Client: My target is the META domain-containing protein from Rhodovastum atsumiense: MGDKLSQDEFSLLRDGLENHRWLLVSYGGHPVLDGTRITAAFRDGRVSGTAGCNSYSASYERSARELDIGPAISTRIYCTGPEGVMTQERDYLGLLESAARYRVGGDRLTIADATGYSILEYRQSIDL

My starting binder is this nanobody: EVQLVESGGGLVQAGGSLRLSCVASGIGASLLYAAWYRQPPGNERDWVATIQRVSTNYADSVKGRFTVSRDNAKNTLYLQMNSLEPEDTATYYCWDMDNGIWGQGTLVTVSS

Predicted structure:
């Protein structure tokens, strides 16, 4: 391997929107609630993950920097906690559906709406 | 396919203790990010505890009495329940927060 391809360069060659698990860091400027976890994985035209209490999936289409996500479907469990988890889930899925553009840089995924505002920020999960 | 199997439930007197287990199996099975919920008869699923890679969180009603822990080598999540009260009676479920999978539940009955 030598030093011709650094670890960062090798990671960039394998990085991209698809085939990674993304861990949500913020949605609409809000931090993710303690005790909850929201994820997204893009594969084979479908984005899927967990939205706090339920699992979800939606279709997606993408090109260069454009991203179009269809309506999400989810399981229908009601969780009484952590406080706010159901509101967070609803708000996250709504923001996800409003996606219009995306950018991947290093271990970060940023999704923006049609006006260009960043609405979702994720970090790449490196858990095996 | 990931499966979660809870065990360790049973009948216990108030003031007693129980330890619940949740074993994850299947390709991609992991309990690095997992939670315990409970469902009293005829009610919704109440959050009990969450364990993540670097943090644990508890519902106020169980703080100081319940402890969540994990054995990564065995893909097993534990809930140690001490000082049990009749209000703790419920079916306890394990939730895999990455894979979105619930277990089948294990019944805990606390007699007064």
């Amino acid at each position: 391997m030598g030093d011709k391809l650094s670890q960062d360069e090798f990671s960039l060659l394998r990085d991209g929107l698809e085939n990674h698990r993304w861990l949500l860091v913020s949605y609409g400027g809000h931090p993710v609630l303690d005790g909850t976890r929201i994820t997204a994985a893009f594969r084979d035209g479908r984005v899927s993950g967990t939205a706090g209490c339920n699992s979800y999936s939606a279709s997606y289409e993408r090109s260069a920097r454009e991203l179009d996500i269809g309506p999400a479907i989810s399981t229908r469990i009601y969780c009484t906690g952590p406080e706010g988890v159901m509101t967070q889930e609803r708000d996250y899925l709504g923001l996800l559906e409003s996606a219009a553009r995306y950018r991947v840089g290093g271990d970060r995924l940023t999704i923006a709406d049609a006006t260009g505002y960043s609405i979702l920020e994720y970090r790449q999960s490196i858990d095996l | 396919e990931v499966q979660l199997v809870e065990s360790g439930g049973g009948l216990v007197q108030a003031g007693g203790s129980l330890r619940l287990s949740c074993v994850a199996s299947g390709i991609g099975a992991s309990l690095l990010y997992a939670a315990w919920y409970r469902q009293p008869p005829g009610n919704e699923r109440d959050w009990v505890a969450t364990i993540q890679r670097v943090s644990t969180n508890y519902a106020d009603s169980v703080k100081g009495r319940f402890t969540v822990s994990r054995d990564n080598a065995k893909n097993t999540l534990y809930l140690q329940m001490n000082s049990l009260e009749p209000e703790d009676t419920a079916t306890y479920y394990c939730w895999d927060m990455d894979n979105g999978i619930w277990g089948q539940g294990t019944l805990v009955t606390v007699s007064s």

Where do they meet?

Consultant: Mostly at target loops. The binder's CDRs face target R21, G35 to R37 and D127, while its framework lies against target I77 to P82. Numbering is sequential along each chain, without an antibody scheme. All structures and binding effects here are computed rather than measured. Each trial mutates the best design so far, called the parent.

Client: In the first trial, do T50I and R53L disrupt association with the target?

Consultant: Yes, predicted association is severely disrupted. Binder T50 packs against target G35 and hydrogen-bonds to its backbone, while binder R53 forms a salt bridge with target D127. Neither replacement can make those polar bonds, but the variant has no reliable pose, and neither mutation can be singled out.

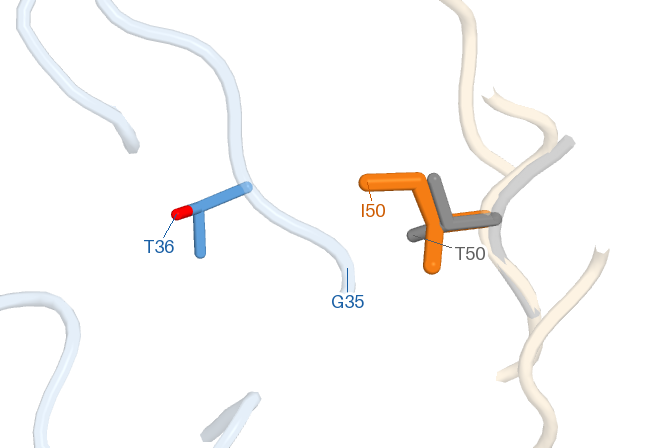
T50I near target G35 and T36, overlaid on the parent's pose, with the old side chain gray, the new orange and target residues blue. These views use one predicted model apiece and draw its polar contacts as dashes; the description keeps to bonds found in a majority of the models.

Client: Should I expect Y33F, N99S and G100L to leave binding intact, or change it?

Consultant: Expect a large change for the worse. Binder Y33 rests against target R37 and D127, making a hydrogen bond to D127 that phenylalanine cannot. Binder N99 and G100 only graze the target. The variant cannot be placed confidently, so the cause stays open.

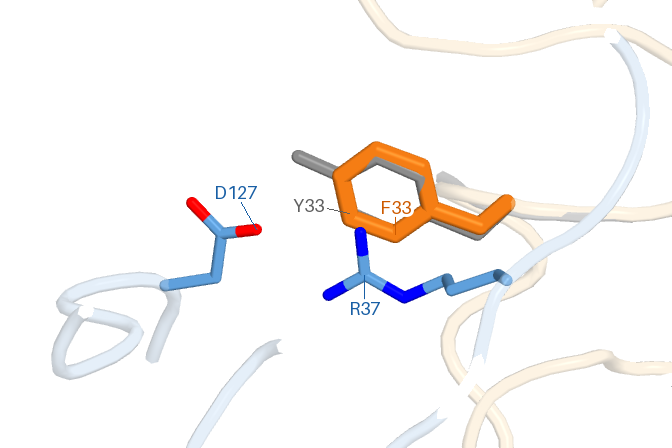
Y33F overlaid on the parent's pose, beside target R37 and D127.

Client: How do R53Q and D98E change affinity?

Consultant: Predicted affinity is about unchanged, so the parent stays. Binder Q53 gives up the salt bridge to target D127, while E98 keeps those to target R21 and R37. Binder Q52 gains a hydrogen bond to R37, which may compensate.

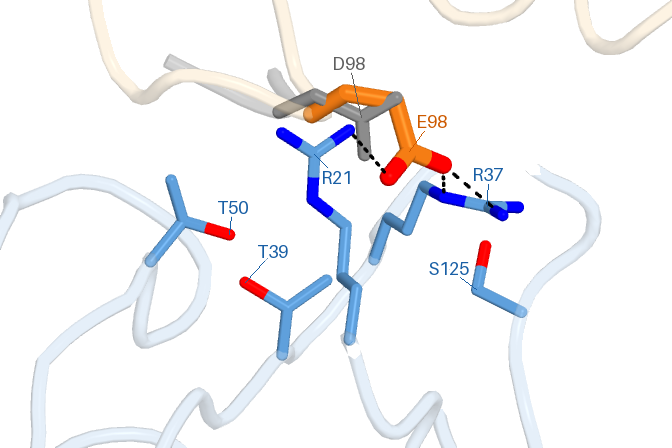
D98E with target R21, R37 and T39.

Client: Following Q52T, how does the binder compare with the parent?

Consultant: It is predicted to bind far worse, with no dependable pose. Binder Q52 only brushes target G35, T36 and R37, so its contacts don't explain such a drop. Perhaps the shorter, branched threonine fits poorly.

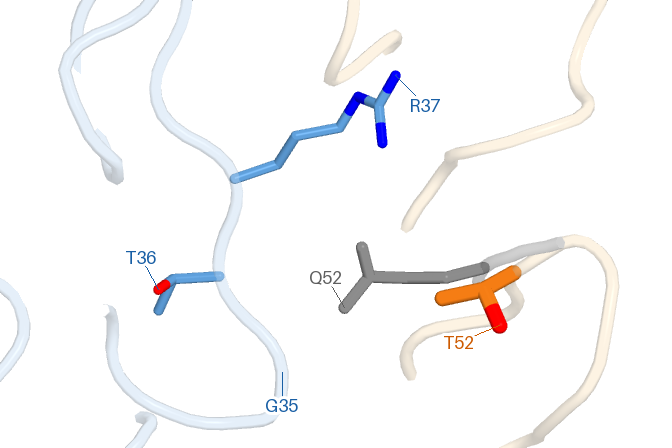
Q52T beside target G35, T36 and R37.

Client: Does R53F disrupt association?

Consultant: Yes, severely in the prediction, leaving the pose uncertain. Phenylalanine cannot form the salt bridge to target D127, but glutamine also lost it and was tolerated alongside D98E. I infer that this CDR2 position dislikes hydrophobic residues, which also fits R53L.

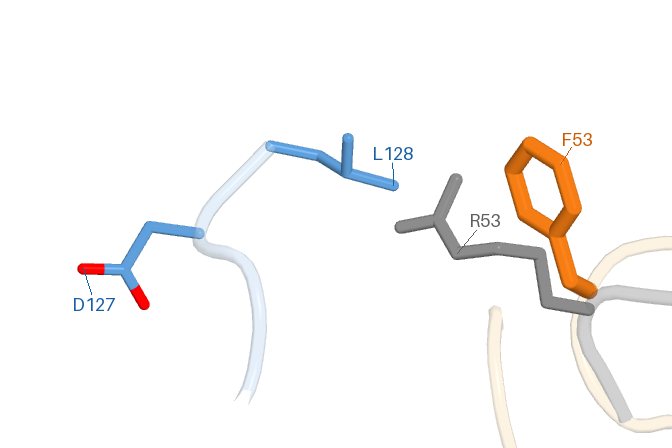
R53F near target D127 and L128.

Client: Should I expect Y33T, T50A and D98L to preserve binding, or change it?

Consultant: Change it, much for the worse by prediction. Together they remove the ring against target R37 and D127, the hydroxyl facing target G35, and the charge paired with target R21 and R37. No trustworthy pose emerges, and any of them could matter.

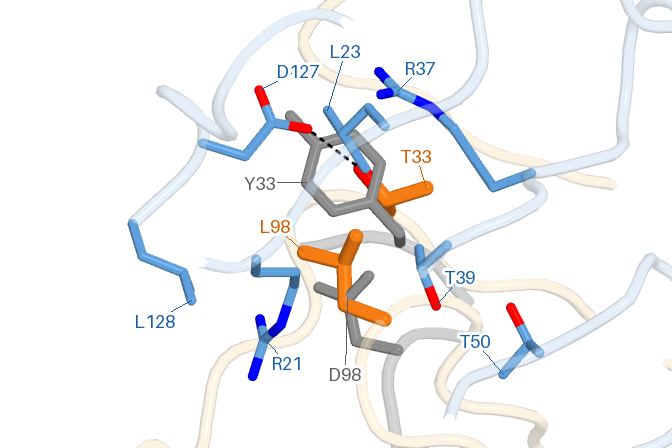
D98L and Y33T with target R21, R37 and D127.

Client: How do L32F, T50S and N57Q change affinity?

Consultant: They leave computed affinity about level and aren't kept. Binder F32 loses leucine's contact with target D127. However, S50 retains the hydrogen bond to the target G35 backbone, and Q57 packs against G35 as asparagine does.

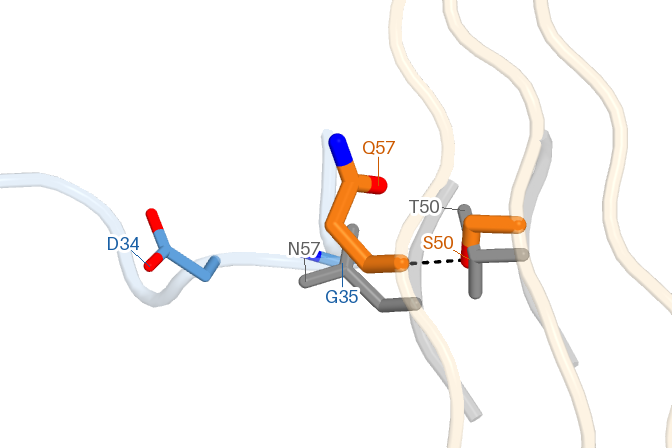
T50S and N57Q beside target D34 and G35.

Client: Following T50L alone, how does binding compare with the parent's?

Consultant: Modelled binding is far worse, without a settled pose. Leucine is bulkier and cannot hydrogen-bond to target G35 through its side chain. Since serine is tolerated, this close approach to the target backbone probably needs a small residue with a hydroxyl.

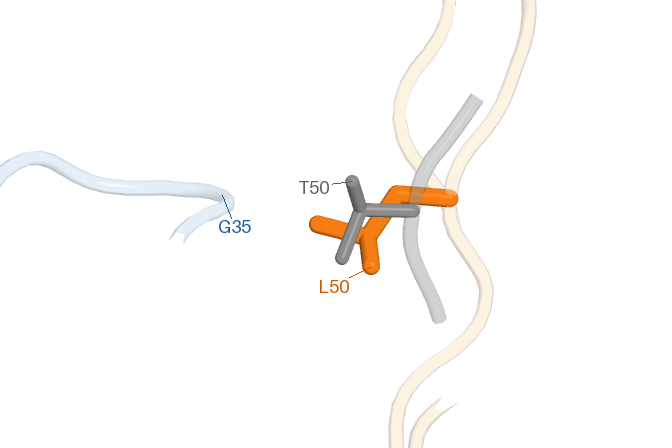
T50L next to target G35.

Client: Does V54G disrupt association?

Consultant: No, predicted association is promoted, and this becomes the parent. Neither valine nor glycine at this CDR2 position holds a target contact, though binder W95 gains packing against target G52. The benefit may be indirect, perhaps through greater loop freedom.

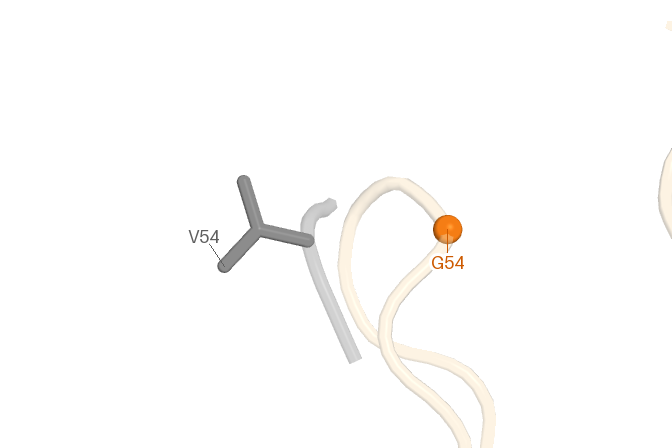
V54G, with the old binder overlaid on the new pose and no target residue close enough to draw.

Client: Should I expect L32Y to leave binding intact, or change it?

Consultant: Expect it to stay intact, with no gain to carry forward. Binder L32 lies against target D127, whereas tyrosine only skims target L128. That leucine contact seems to contribute little.

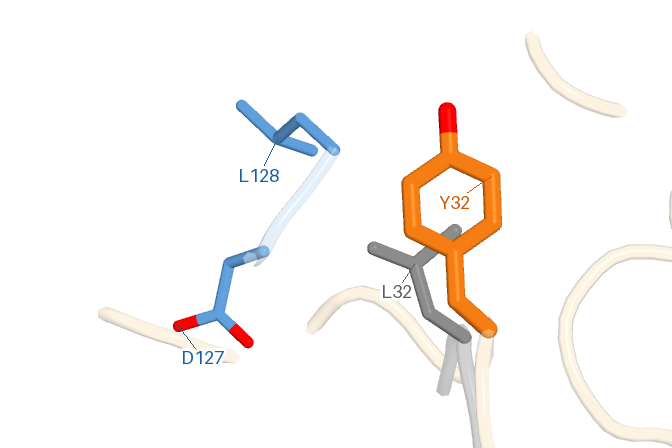
L32Y with target D127 and L128.

Client: How do T50N, D98Y and N99W change affinity?

Consultant: They sharply lower predicted affinity, and the binder's placement becomes uncertain. They replace the hydroxyl bonded to target G35, the acid bridging target R21 and R37, and binder N99, which hydrogen-bonds to R21 in this parent. Large aromatics may suit that charged patch poorly, but T50N could also be responsible.

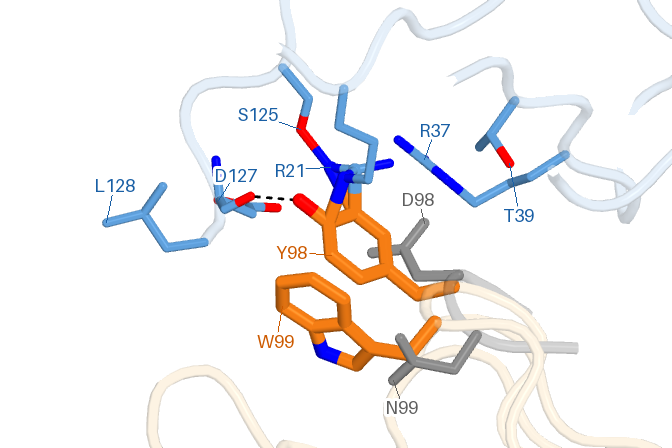
D98Y and N99W near target R21, R37 and T39.

Client: Following S30N, how does the binder compare?

Consultant: It is predicted to bind comparably, so the parent stands. Binder S30, in CDR1, has no lasting target contact, and asparagine scarcely reaches target L128.

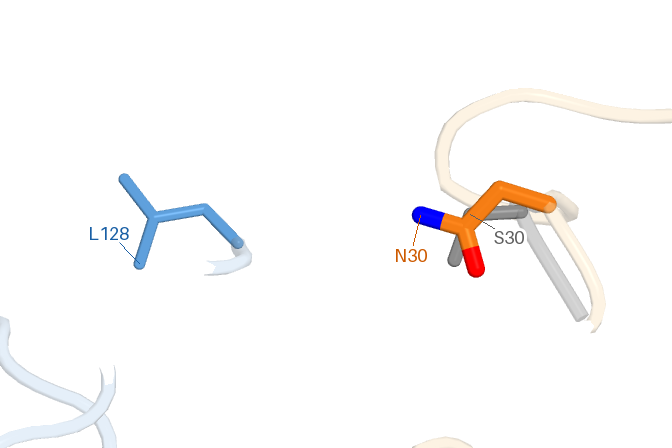
S30N near target L128.

Client: Does Y33P disrupt association?

Consultant: Yes, modelled association suffers greatly, and no pose is convincing. The mutation removes the tyrosine that packs against target R37 and hydrogen-bonds to target D127. Proline also restricts the backbone and lacks an amide hydrogen, so distortion of CDR1 may be the real cost.

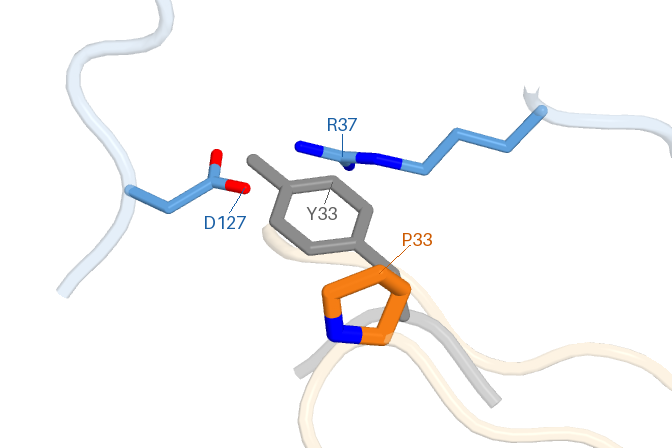
Y33P beside target R37 and D127.

Client: Should I expect Y33G, G54D and W95Q to leave binding intact, or change it?

Consultant: Change it, for the better in the prediction, and all three enter the parent. In CDR3, W95 packs against target T50, G52 and C53, whereas Q95 hydrogen-bonds to the backbone of G52 and C53, a natural partner for an amide. Binder G33 hardly touches target R37, and binder D54 makes no stable contact.

Elsewhere, binder Q52 now packs against and hydrogen-bonds to target R37. The binder's D98 backbone gains a hydrogen bond to target T39, while its M97 backbone loses one to target T50. Removing the Y33 ring may make room for Q52. No single mutation can take the credit, but Y33 is evidently dispensable in this combination.

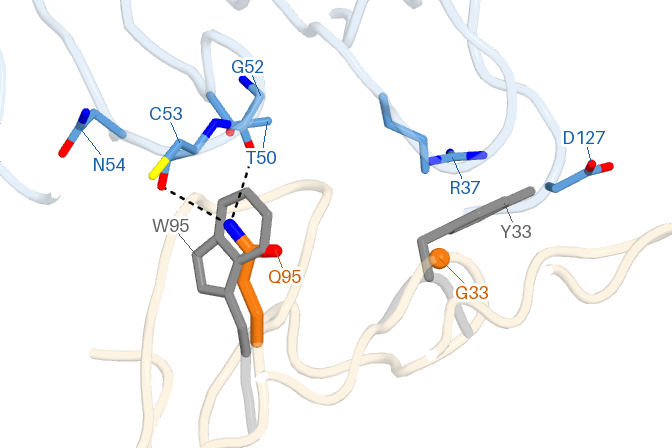
W95Q and Y33G with target R37, G52 and C53.

Client: How do D98E, N99F and G100D change affinity?

Consultant: They greatly lower computed affinity, and the pose changes. Binder E98 forms salt bridges with target R21 and R37 but lacks the backbone hydrogen bond to target T39. F99 trades a hydrogen bond to R21 for packing on target R21 and A41, and D100 only grazes the target. Since D98E was tolerated earlier, I suspect the other two, although the parent was different then.

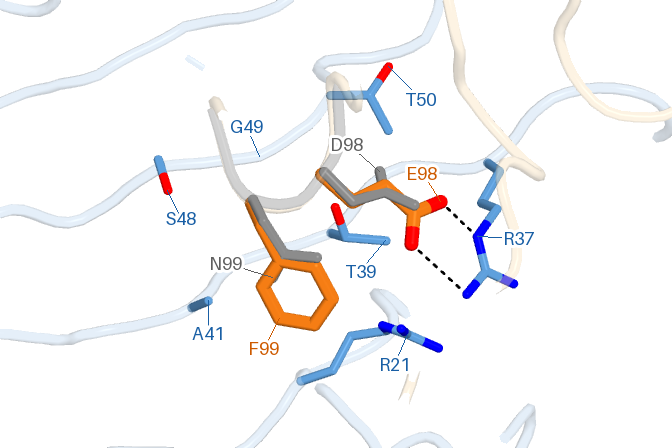
D98E and N99F near target R21, R37 and A41, with the old binder overlaid on the new pose.

Client: Following G100P, how does binding compare with the parent's?

Consultant: It is predicted to be far worse. Proline packs against target T50 and S55, which glycine merely brushes. Yet hydrogen bonds vanish from binder R45, Q95 and D98 to target T80, G52 and T39, respectively. A stiffer CDR3 probably shifts the binder out of alignment.

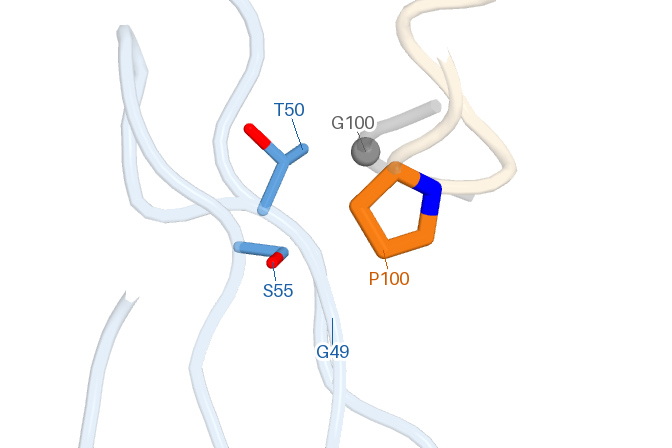
G100P with target G49, T50 and S55.

Client: Do L32Y and N99D disrupt association?

Consultant: No, predicted association is promoted, and both are kept. Binder D99 turns a hydrogen bond with target R21 into a salt bridge, adding negative charge at the arginine patch. Y32 keeps this parent's packing against target D127 and L128 and adds a hydrogen bond to the L128 backbone. L32Y alone was neutral earlier but lacked that bond, so either mutation may contribute.

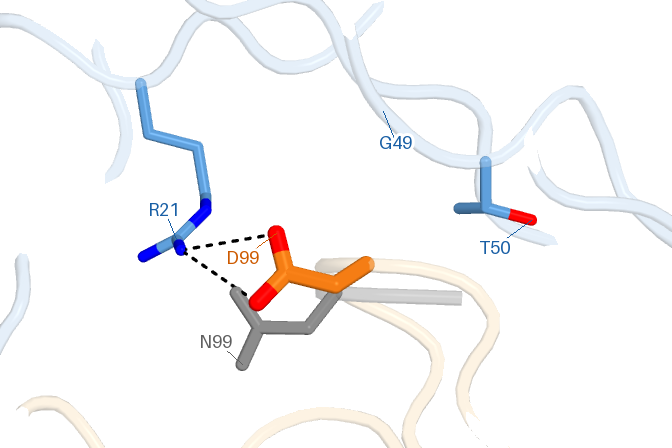
N99D with target R21, G49 and T50.

Client: Which design is best overall?

Consultant: The one carrying L32Y, Y33G, V54D, W95Q and N99D relative to the start. It is predicted to bind far better than the starting nanobody, with a confidently modelled interface: EVQLVESGGGLVQAGGSLRLSCVASGIGASLYGAAWYRQPPGNERDWVATIQRDSTNYADSVKGRFTVSRDNAKNTLYLQMNSLEPEDTATYYCQDMDDGIWGQGTLVTVSS

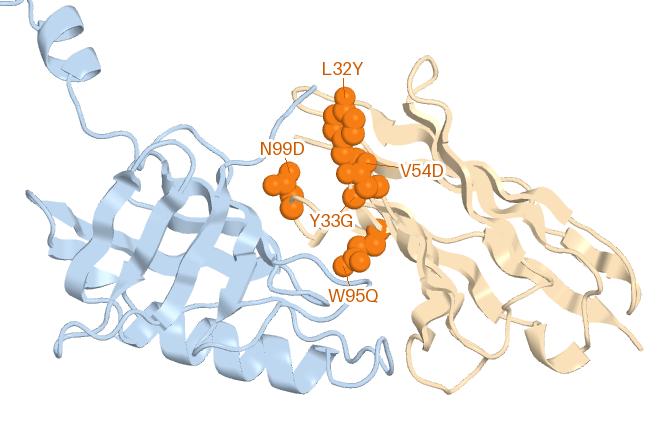
The final complex, with the target pale blue, the binder pale orange and side chains that differ from the start as orange spheres.

Client: What does this target want from a binder?

Consultant: The predictions favor acidic residues at binder 98 and 99, facing target R37 and R21, with binder Q52 and M97 also against R37. They favor hydrogen bonds to the target backbone: a small hydroxyl residue at binder 50 for G35 and, in the combinations tried, glutamine at 95 for G52 and C53 and tyrosine at 32 for L128. Binder framework residues Y37, E44 to W47 and W102 hold the target's I77 to P82 loop, though no trial tests them.

The predictions argue against hydrophobic replacements at binder 50 and 53, threonine at 52, and proline at 33 or 100, where glycine serves well. Bulky hydrophobic residues at 98 and 99 also look risky, although they appear only alongside other mutations. Extra packing seems a poor trade when it costs backbone hydrogen bonds.